User: My target is the bacterial organic hydroperoxide resistance transcriptional regulator, and my starting design is a 73-residue minibinder. What is the site like?

Target sequence: MEHHEHDGPEPLLNLDNQLCFAVYATEHAFQRAYKPLLAELGLTYPQYLAMMVLWEGKPLTVNELGRRLGLDSGTLSPLLKRLEAAGYIRRQRGREDERRVDLALTEKGRAAQAKARNVAAAIALKTGCSLDQAQSLLSELNALRKRLLAPAG

Starting binder sequence: SRRRREIERMLYEQVKDDPLARLAFEILVELLEELDEAGELTEESYLEYVLFFARVVIQSEEVERRIREILRQ

Structure prediction before any mutation:
Amino acid sequence: MEHHEHDGPEPLLNLDNQLCFAVYATEHAFQRAYKPLLAELGLTYPQYLAMMVLWEGKPLTVNELGRRLGLDSGTLSPLLKRLEAAGYIRRQRGREDERRVDLALTEKGRAAQAKARNVAAAIALKTGCSLDQAQSLLSELNALRKRLLAPAG
Amino acid sequence: SRRRREIERMLYEQVKDDPLARLAFEILVELLEELDEAGELTEESYLEYVLFFARVVIQSEEVERRIREILRQ
């Protein structure tokens, strides 16, 4: 007869069974893999993610970028200041609403996209995933993130 | 194999003077070696990986064509 206080290991508390740790460790592995590649562009990993949104080519505000990356203004503002100082982007306050800050690529920022293609290729090779495997992982991770962020939940 | 070494030398020569492209090539070679050691590298998948590199990193249809010619021998 099992006693609750003397039950065996707690499977849900084992680190190897934790989805949150798997995501945490994988994100760190991505940062490590990206680091030598992004050094060739002079970008940090968060800066690279921001540049990827800008390279989509649509008009973009700071608030929209923050929503896309899941970052608040306290994290995002220093990142954008450094990108602007490095000459990749330009920030401009809106004429009608000074709380609106528009983002634009400079020529240097647009030119860096070509090198980013090589970074993306190298990371794709580093993961060793087939196209189907990568698409499946993306779908499942996106669905998980959506559930974790659902309101009222 | 001799054909694979010829392909890989050709790819290296295309990228050796571009540090970022050279890093991507080193990653390609490491992946191919890992898959081969695991018994997971087929002629078909090898072709897919090297054509991907030629298309995306080198951006040369001539290199893609040459890869196919070498493997067809």
């Amino acid at each position: 007869m099992e006693h609750h206080e003397h039950d065996g290991p707690e499977p849900l508390l084992n680190l190897d069974n934790q989805l949150c740790f798997a995501v945490y460790a994988t994100e760190h592995a991505f940062q490590r893999a990206y680091k030598p590649l992004l050094a060739e562009l002079g970008l940090t990993y968060p800066q690279y993610l921001a540049m990827m949104v800008l390279w989509e080519g649509k008009p973009l505000t700071v608030n929209e970028l923050g929503r896309r990356l899941g970052l608040d203004s306290g994290t995002l503002s220093p990142l954008l200041k450094r990108l602007e100082a490095a000459g990749y982007i330009r920030r401009q306050r809106g004429r009608e609403d000074e709380r609106r800050v528009d983002l634009a690529l400079t020529e240097k920022g647009r030119a860096a996209q070509a090198k980013a293609r090589n970074v993306a290729a190298a990371i794709a090779l580093k993961t060793g995933c087939s196209l189907d495997q990568a698409q499946s992982l993306l779908s499942e991770l996106n669905a998980l993130r959506k559930r974790l962020l659902a309101p009222a939940g | 194999s001799r054909r694979r070494r010829e392909i890989e030398r050709m790819l290296y020569e295309q990228v050796k003077d571009d540090p970022l492209a050279r890093l991507a090539f080193e990653i390609l070679v490491e992946l191919l070696e890992e898959l081969d050691e695991a018994g997971e590298l087929t002629e078909e998948s090898y072709l897919e990986y090297v054509l991907f590199f030629a298309r995306v990193v080198i951006q040369s249809e001539e290199v893609e064509r040459r890869i196919r010619e070498i493997l067809r021998q």

Expert: It is a mostly helical surface, where target L37, V119, A121, A122 and L125 offer nonpolar contacts alongside the charged E40, K115, R117 and K126. The binder meets it with L20, L23, A24, I27, L28 and L31 from its second helix, and F52 and V56 from its third. All structures and binding effects here are computed predictions, not laboratory measurements. Each design is made from the running best and compared with it.

User: What does L31P/F52I do to the starting binder?

Expert: It underperforms badly in silico, with no reliable placement on the target. Binder L31 originally rests against target L125 and G128, and binder F52 against target A121 and L125. Proline may disrupt the second helix while isoleucine covers less surface than the ring, but their effects cannot be separated.

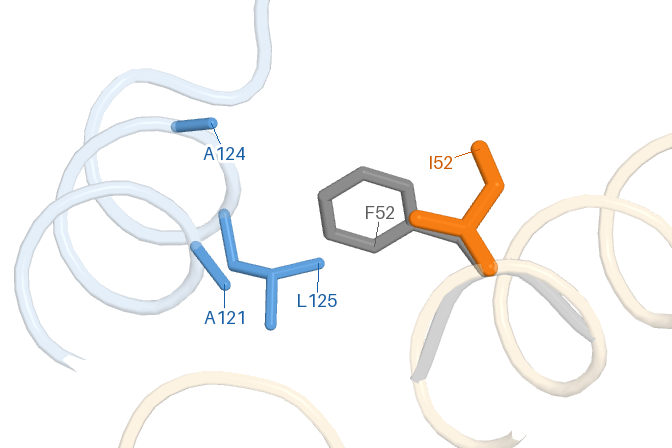
F52I is overlaid on the earlier pose near target A121, A124 and L125, with the old side chain gray, the new orange and target residues blue. Here and below, any dashes link polar atoms that lie close in one sampled model; a bond that most other predictions lack is treated as absent in the text.

User: How about L20V/L28I?

Expert: This design is far inferior by the score. In the running best, binder L20 nestles among target L37, E40, K115, N118 and V119, while binder L28 meets target L125. The variant's pose is uncertain. Both replacements stay nonpolar but branch closer to the backbone, so shape or helix stability may matter.

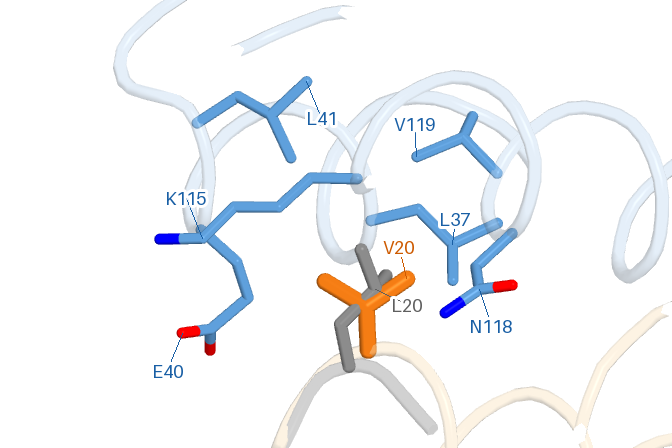
L20V is shown among target L37, E40, K115, N118 and V119.

User: And L20M/F53Y?

Expert: It underperforms in silico. Binder M20 keeps target E40 and N118 but loses L37, K115 and V119, while binder position 53 only grazes target L125 with either ring. Elsewhere, binder F52 gains target A124 and binder V56 loses target A121. The thinner packing at position 20 is a plausible cause, though it is not isolated.

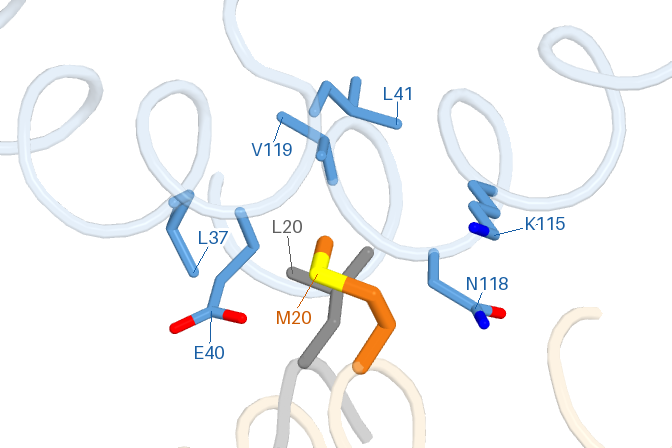
L20M appears with target L37, E40, K115, N118 and V119.

User: What happens with E43D/Y49F?

Expert: The design is about level by the score, so the starting binder remains the running best. Both substitutions lie in the third helix. Position 43 has no lasting target contact with either acid, and position 49 skims target L125 and G128 with or without its hydroxyl.

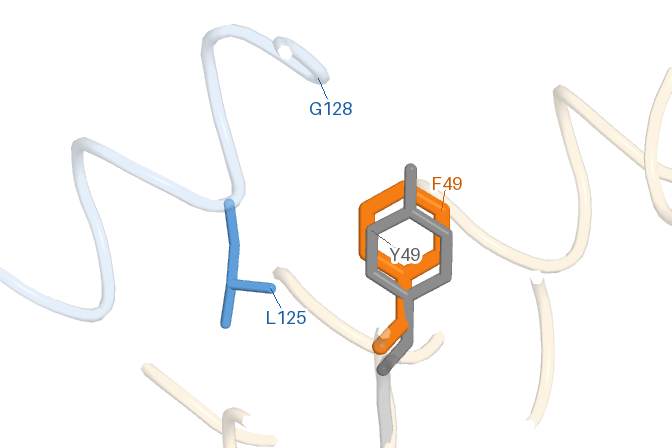
Y49F is drawn beside target L125 and G128.

User: What about L20P/L23E?

Expert: In silico it underperforms by a wide margin, and no dependable pose emerges. Both binder leucines normally lean on target L37. Proline shortens the reach at position 20 and glutamate brings charge to a nonpolar contact, so either could undo that cluster.

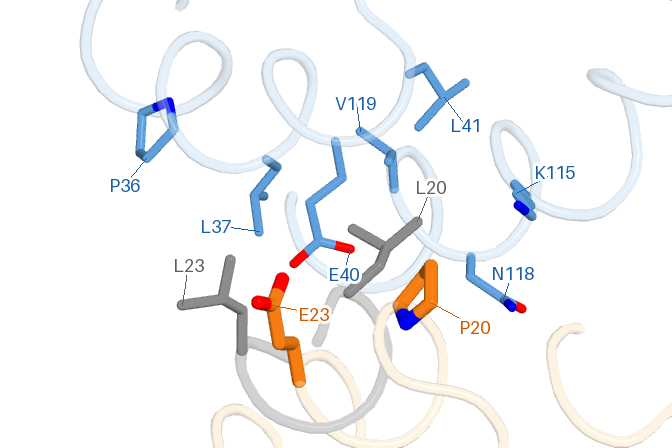
L20P/L23E is shown with target P36, L37, E40, K115 and V119.

User: How does L20A/Q59G fare?

Expert: It is markedly inferior by the score, and its placement is unresolved. Alanine probably cannot fill the space binder L20 occupies between target L37 and V119. Binder Q59, in a loop, only brushes target R117 beforehand, though glycine could also loosen that loop.

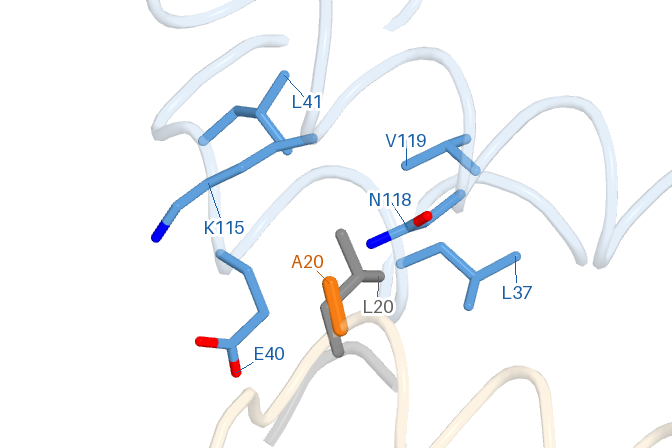
L20A is pictured among target L37, E40, K115, N118 and V119.

User: What comes of P19K/Q59E?

Expert: It roughly ties in silico and is not carried forward. Binder P19 and Q59 make only glancing contact with target E40 and R117, respectively, whereas K19 and E59 form salt bridges with them. Exposed charge pairs may gain little, because pairing competes with their interactions with water.

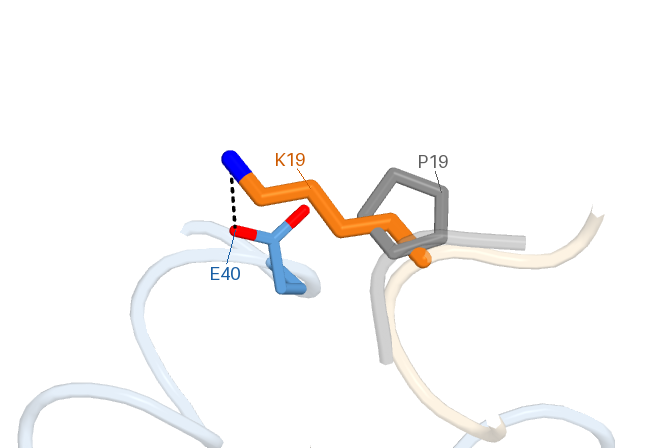
P19K is shown beside target E40.

User: And D18E/F52K?

Expert: This pair underperforms severely in silico, leaving no trustworthy pose. Binder D18, in a loop, hardly reaches target N118, while binder F52 covers target A121 and L125. Putting charged lysine over that nonpolar patch seems the likelier problem, although the loop substitution may contribute.

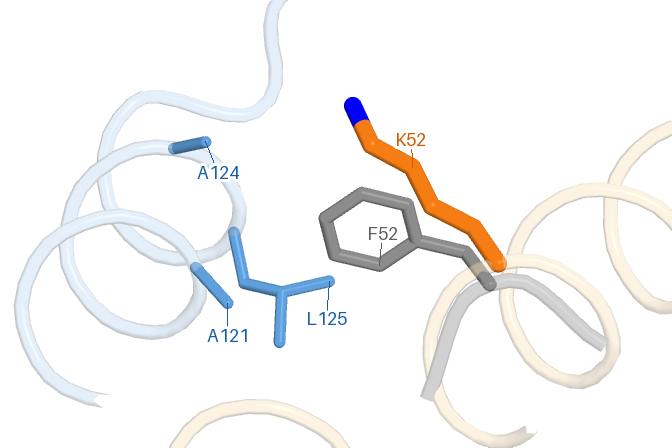
F52K appears with target A121, A124 and L125.

User: What does P19K/I27E do?

Expert: It is superior by the score and becomes the running best. Binder K19 again forms a salt bridge with target E40. Where binder I27 lay against target L125 and K126, E27 lies against A122 and K126 and pairs with the lysine's charge. Binder L20 loses target N118, and binder V56 loses target A121. Since P19K also appears in the P19K/Q59E tie, E27 may be the useful difference, but neither is tried alone.

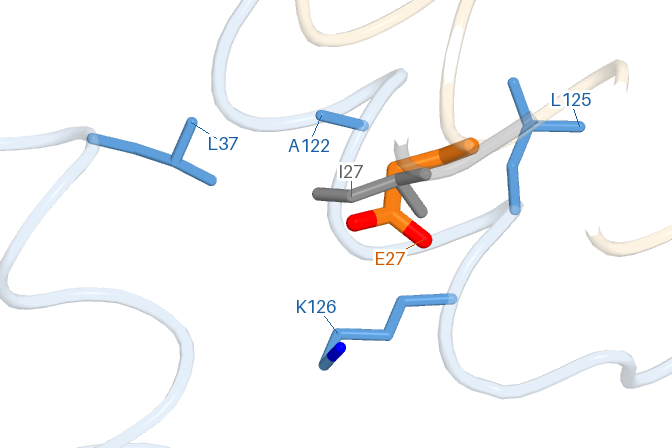
I27E is drawn with target L37, A122, L125 and K126.

User: From there, what about K19Y/F53Q?

Expert: By the score it is far inferior, and the binder cannot be placed reliably. Tyrosine lacks the charge that binder K19 pairs with target E40. Binder F53 scarcely meets target L125, but glutamine there might disturb the binder's own packing.

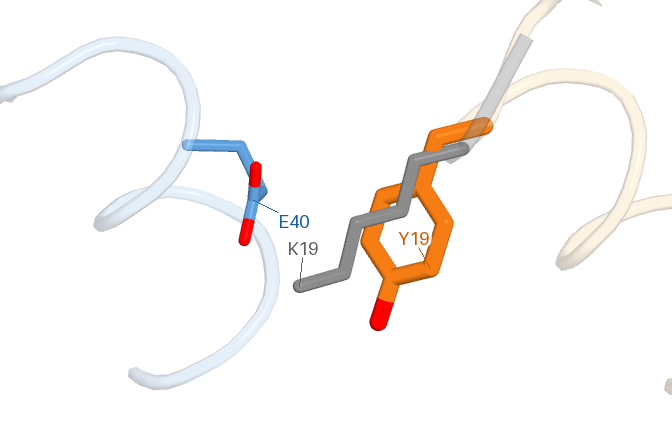
K19Y is pictured next to target E40.

User: How does A24Y/E27F compare?

Expert: It underperforms heavily in silico, with an uncertain pose. Binder A24 sits close against target A122, where tyrosine probably has too little room. Phenylalanine also removes the charge that binder E27 offers target K126.

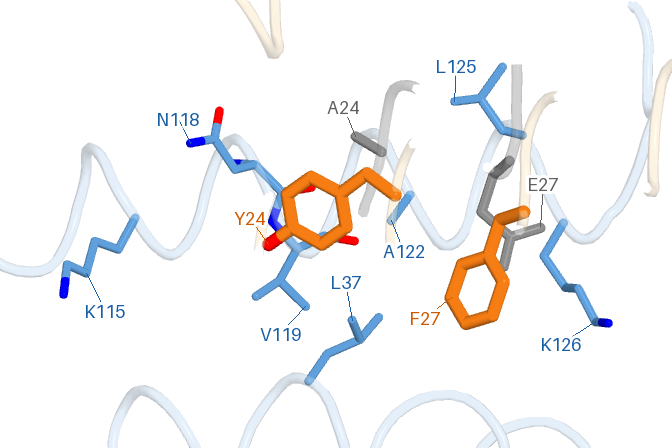
A24Y/E27F is shown with target L37, N118, A122, L125 and K126.

User: And E27K/F52H?

Expert: The result is greatly inferior by the score and has no convincing pose. Binder K27 would face target K126 with a like charge, plausibly turning attraction into repulsion. Histidine at binder position 52 is also smaller and more polar than the ring covering target A121 and L125.

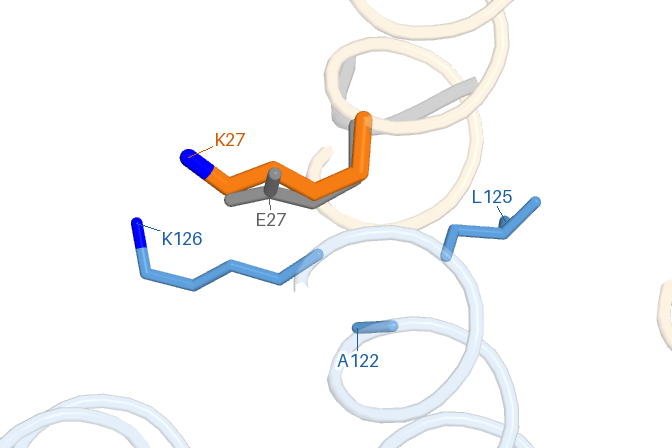
E27K appears near target A122, L125 and K126.

User: What happens with L35R/Y49F?

Expert: It outperforms the running best in silico, and both substitutions are kept. Binder L35 has no stable target contact, but R35 reaches from the second helix to hydrogen-bond with the backbone of target G128, in a loop. Binder F49 gives up the tyrosine's faint contacts with target L125, G128 and S130. Because Y49F is also part of an earlier tie, the new hydrogen bond is the likelier explanation.

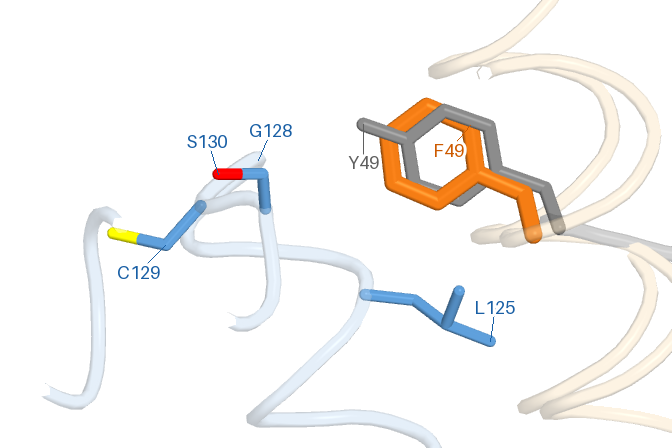
Y49F is drawn with target L125, G128, C129 and S130.

User: What about E27Y/L31H?

Expert: This design is much inferior by the score. Binder Y27 hydrogen-bonds to the backbone of target A33 and touches L37, A122 and K126, but loses the salt bridge. Binder H31 keeps target G128 and loses L125, and binder R35 loses its hydrogen bond. Binder E30 now pairs with target K126 and binder L20 regains target N118, yet these additions apparently cannot offset the losses.

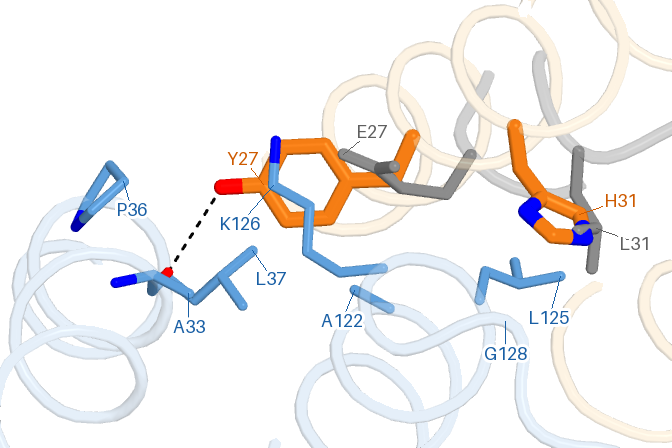
E27Y/L31H is shown with target A33, L37, A122, L125, K126 and G128.

User: How does L20E/E27W do?

Expert: It underperforms sharply in silico, without a settled pose. Glutamate at binder position 20 would put a negative charge beside target E40 and the nonpolar L37 and V119. Tryptophan, meanwhile, cannot keep the salt bridge to target K126. Either could be costly.

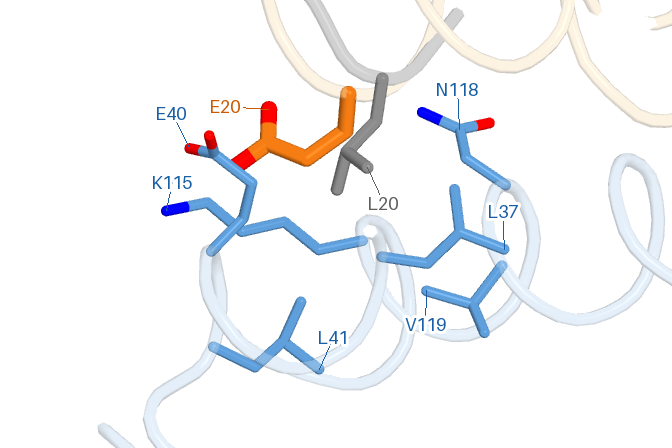
L20E is pictured among target L37, E40, K115 and V119.

User: And A24V/F52M?

Expert: By the score, it is inferior by a large margin. Binder V24 spreads from target A122 to N118 and A121, while binder M52 keeps target L125 but loses the ring's contacts with A121 and A124. Binder E27 shifts from target A122 to L125, binder V56 loses target R117, and binder L20 regains target N118. Extra bulk at position 24 and the missing ring may change how the helices sit.

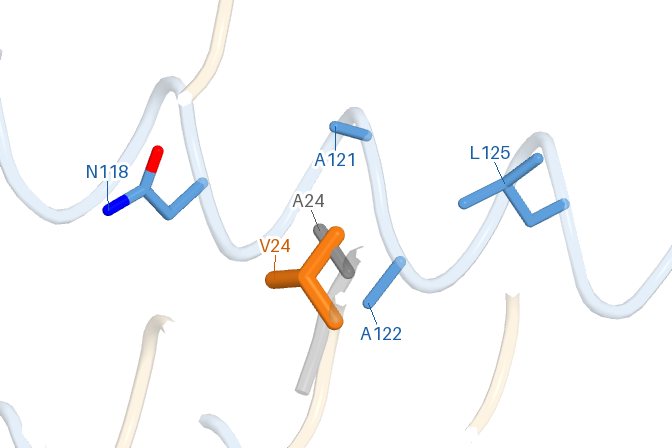
A24V appears with target N118, A121, A122 and L125.

User: What is the effect of D18N/L28E?

Expert: The design strongly underperforms in silico, and its position on the target is unclear. Binder D18 is only marginally in contact with target N118, whereas binder L28 rests on target L125. Burying a glutamate against that leucine is the more plausible penalty.

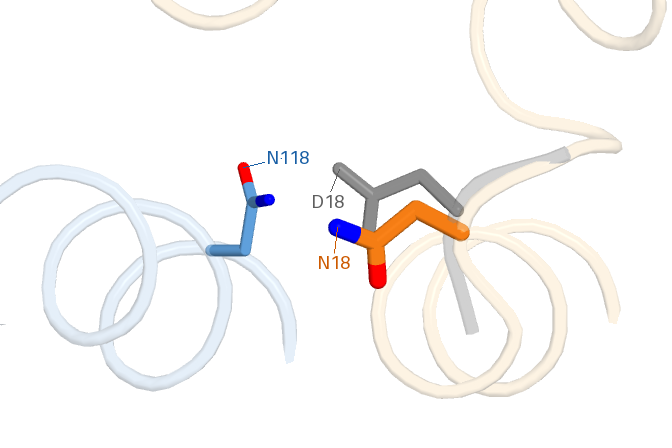
D18N is overlaid on the earlier pose beside target N118.

User: How about L28F/F49L?

Expert: It is inferior by the score. Binder F28 meets target L125 just as leucine does, and binder L49 lightly brushes that residue where F49 has no persistent contact. These contacts do not explain the decline.

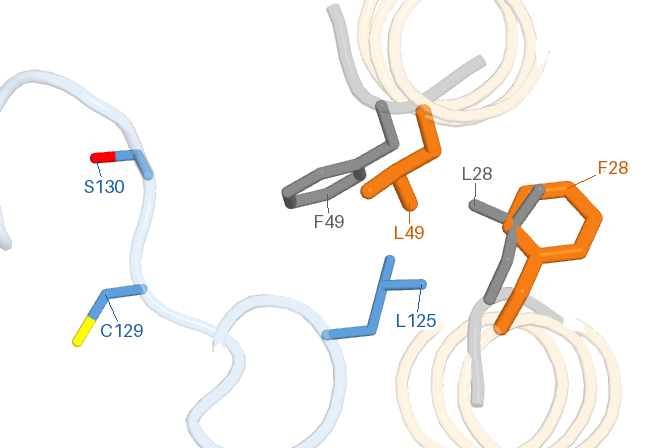
L28F/F49L is drawn with target L125, C129 and S130.

User: What does L23M/R72A do?

Expert: It outperforms the running best in silico and takes its place. Binder M23 retains the leucine's contact with target L37 and extends to P36. Binder position 72, in the fourth helix, has no steady contact before or after. Methionine's longer, flexible side chain may account for the gain, though R72A could act through the binder itself.

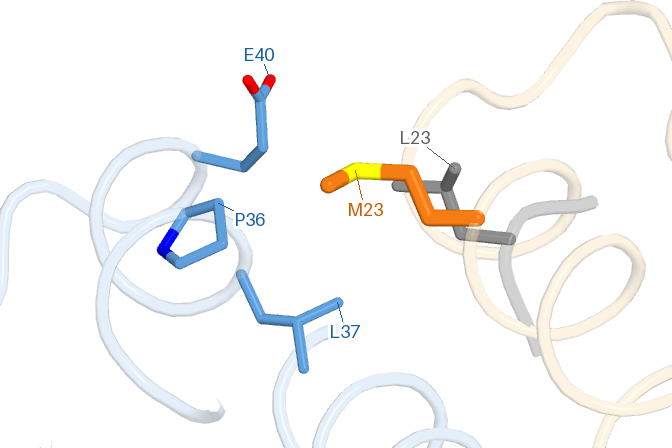
L23M is shown beside target P36, L37 and E40.

User: Which design is best overall?

Expert: The one carrying P19K/L23M/I27E/L35R/Y49F/R72A. It is far superior to the start by the score, and its interface is predicted with confidence.

Final binder sequence: SRRRREIERMLYEQVKDDKLARMAFEELVELLEERDEAGELTEESYLEFVLFFARVVIQSEEVERRIREILAQ

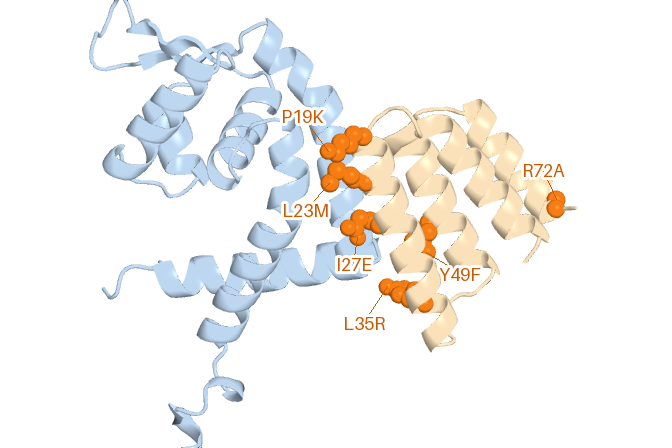
The whole final complex shows the target in pale blue and the binder in pale orange, with side chains that differ from the start as orange spheres.

User: What does this target want from a binder?

Expert: The predictions favor a closely fitted nonpolar center with polar partners around it, though paired substitutions make each position's preference an inference. Binder position 20 suits leucine, lodged among target L37, E40, K115 and V119; every design replacing it underperforms in silico. A small alanine at binder position 24 fits against target A122. Binder L28, L31 and F52 gather around target L125, with the ring also covering A121 and A124. Binder M23 spans target P36 and L37, and binder V56 rests on target R117.

Around that center, the favored design pairs binder K19 with target E40 and binder E27 with target K126, while binder R35 hydrogen-bonds to the backbone of target G128. Added salt bridges alone do not guarantee better predicted binding.

The predictions argue against proline at binder positions 20 and 31, charge at 20, 23, 28 or 52, extra bulk at 24, and an aromatic or positive residue at 27. Even nonpolar swaps at 20, 28 and 52 appear only in designs inferior by the score, suggesting that shape matters here as well as hydrophobicity.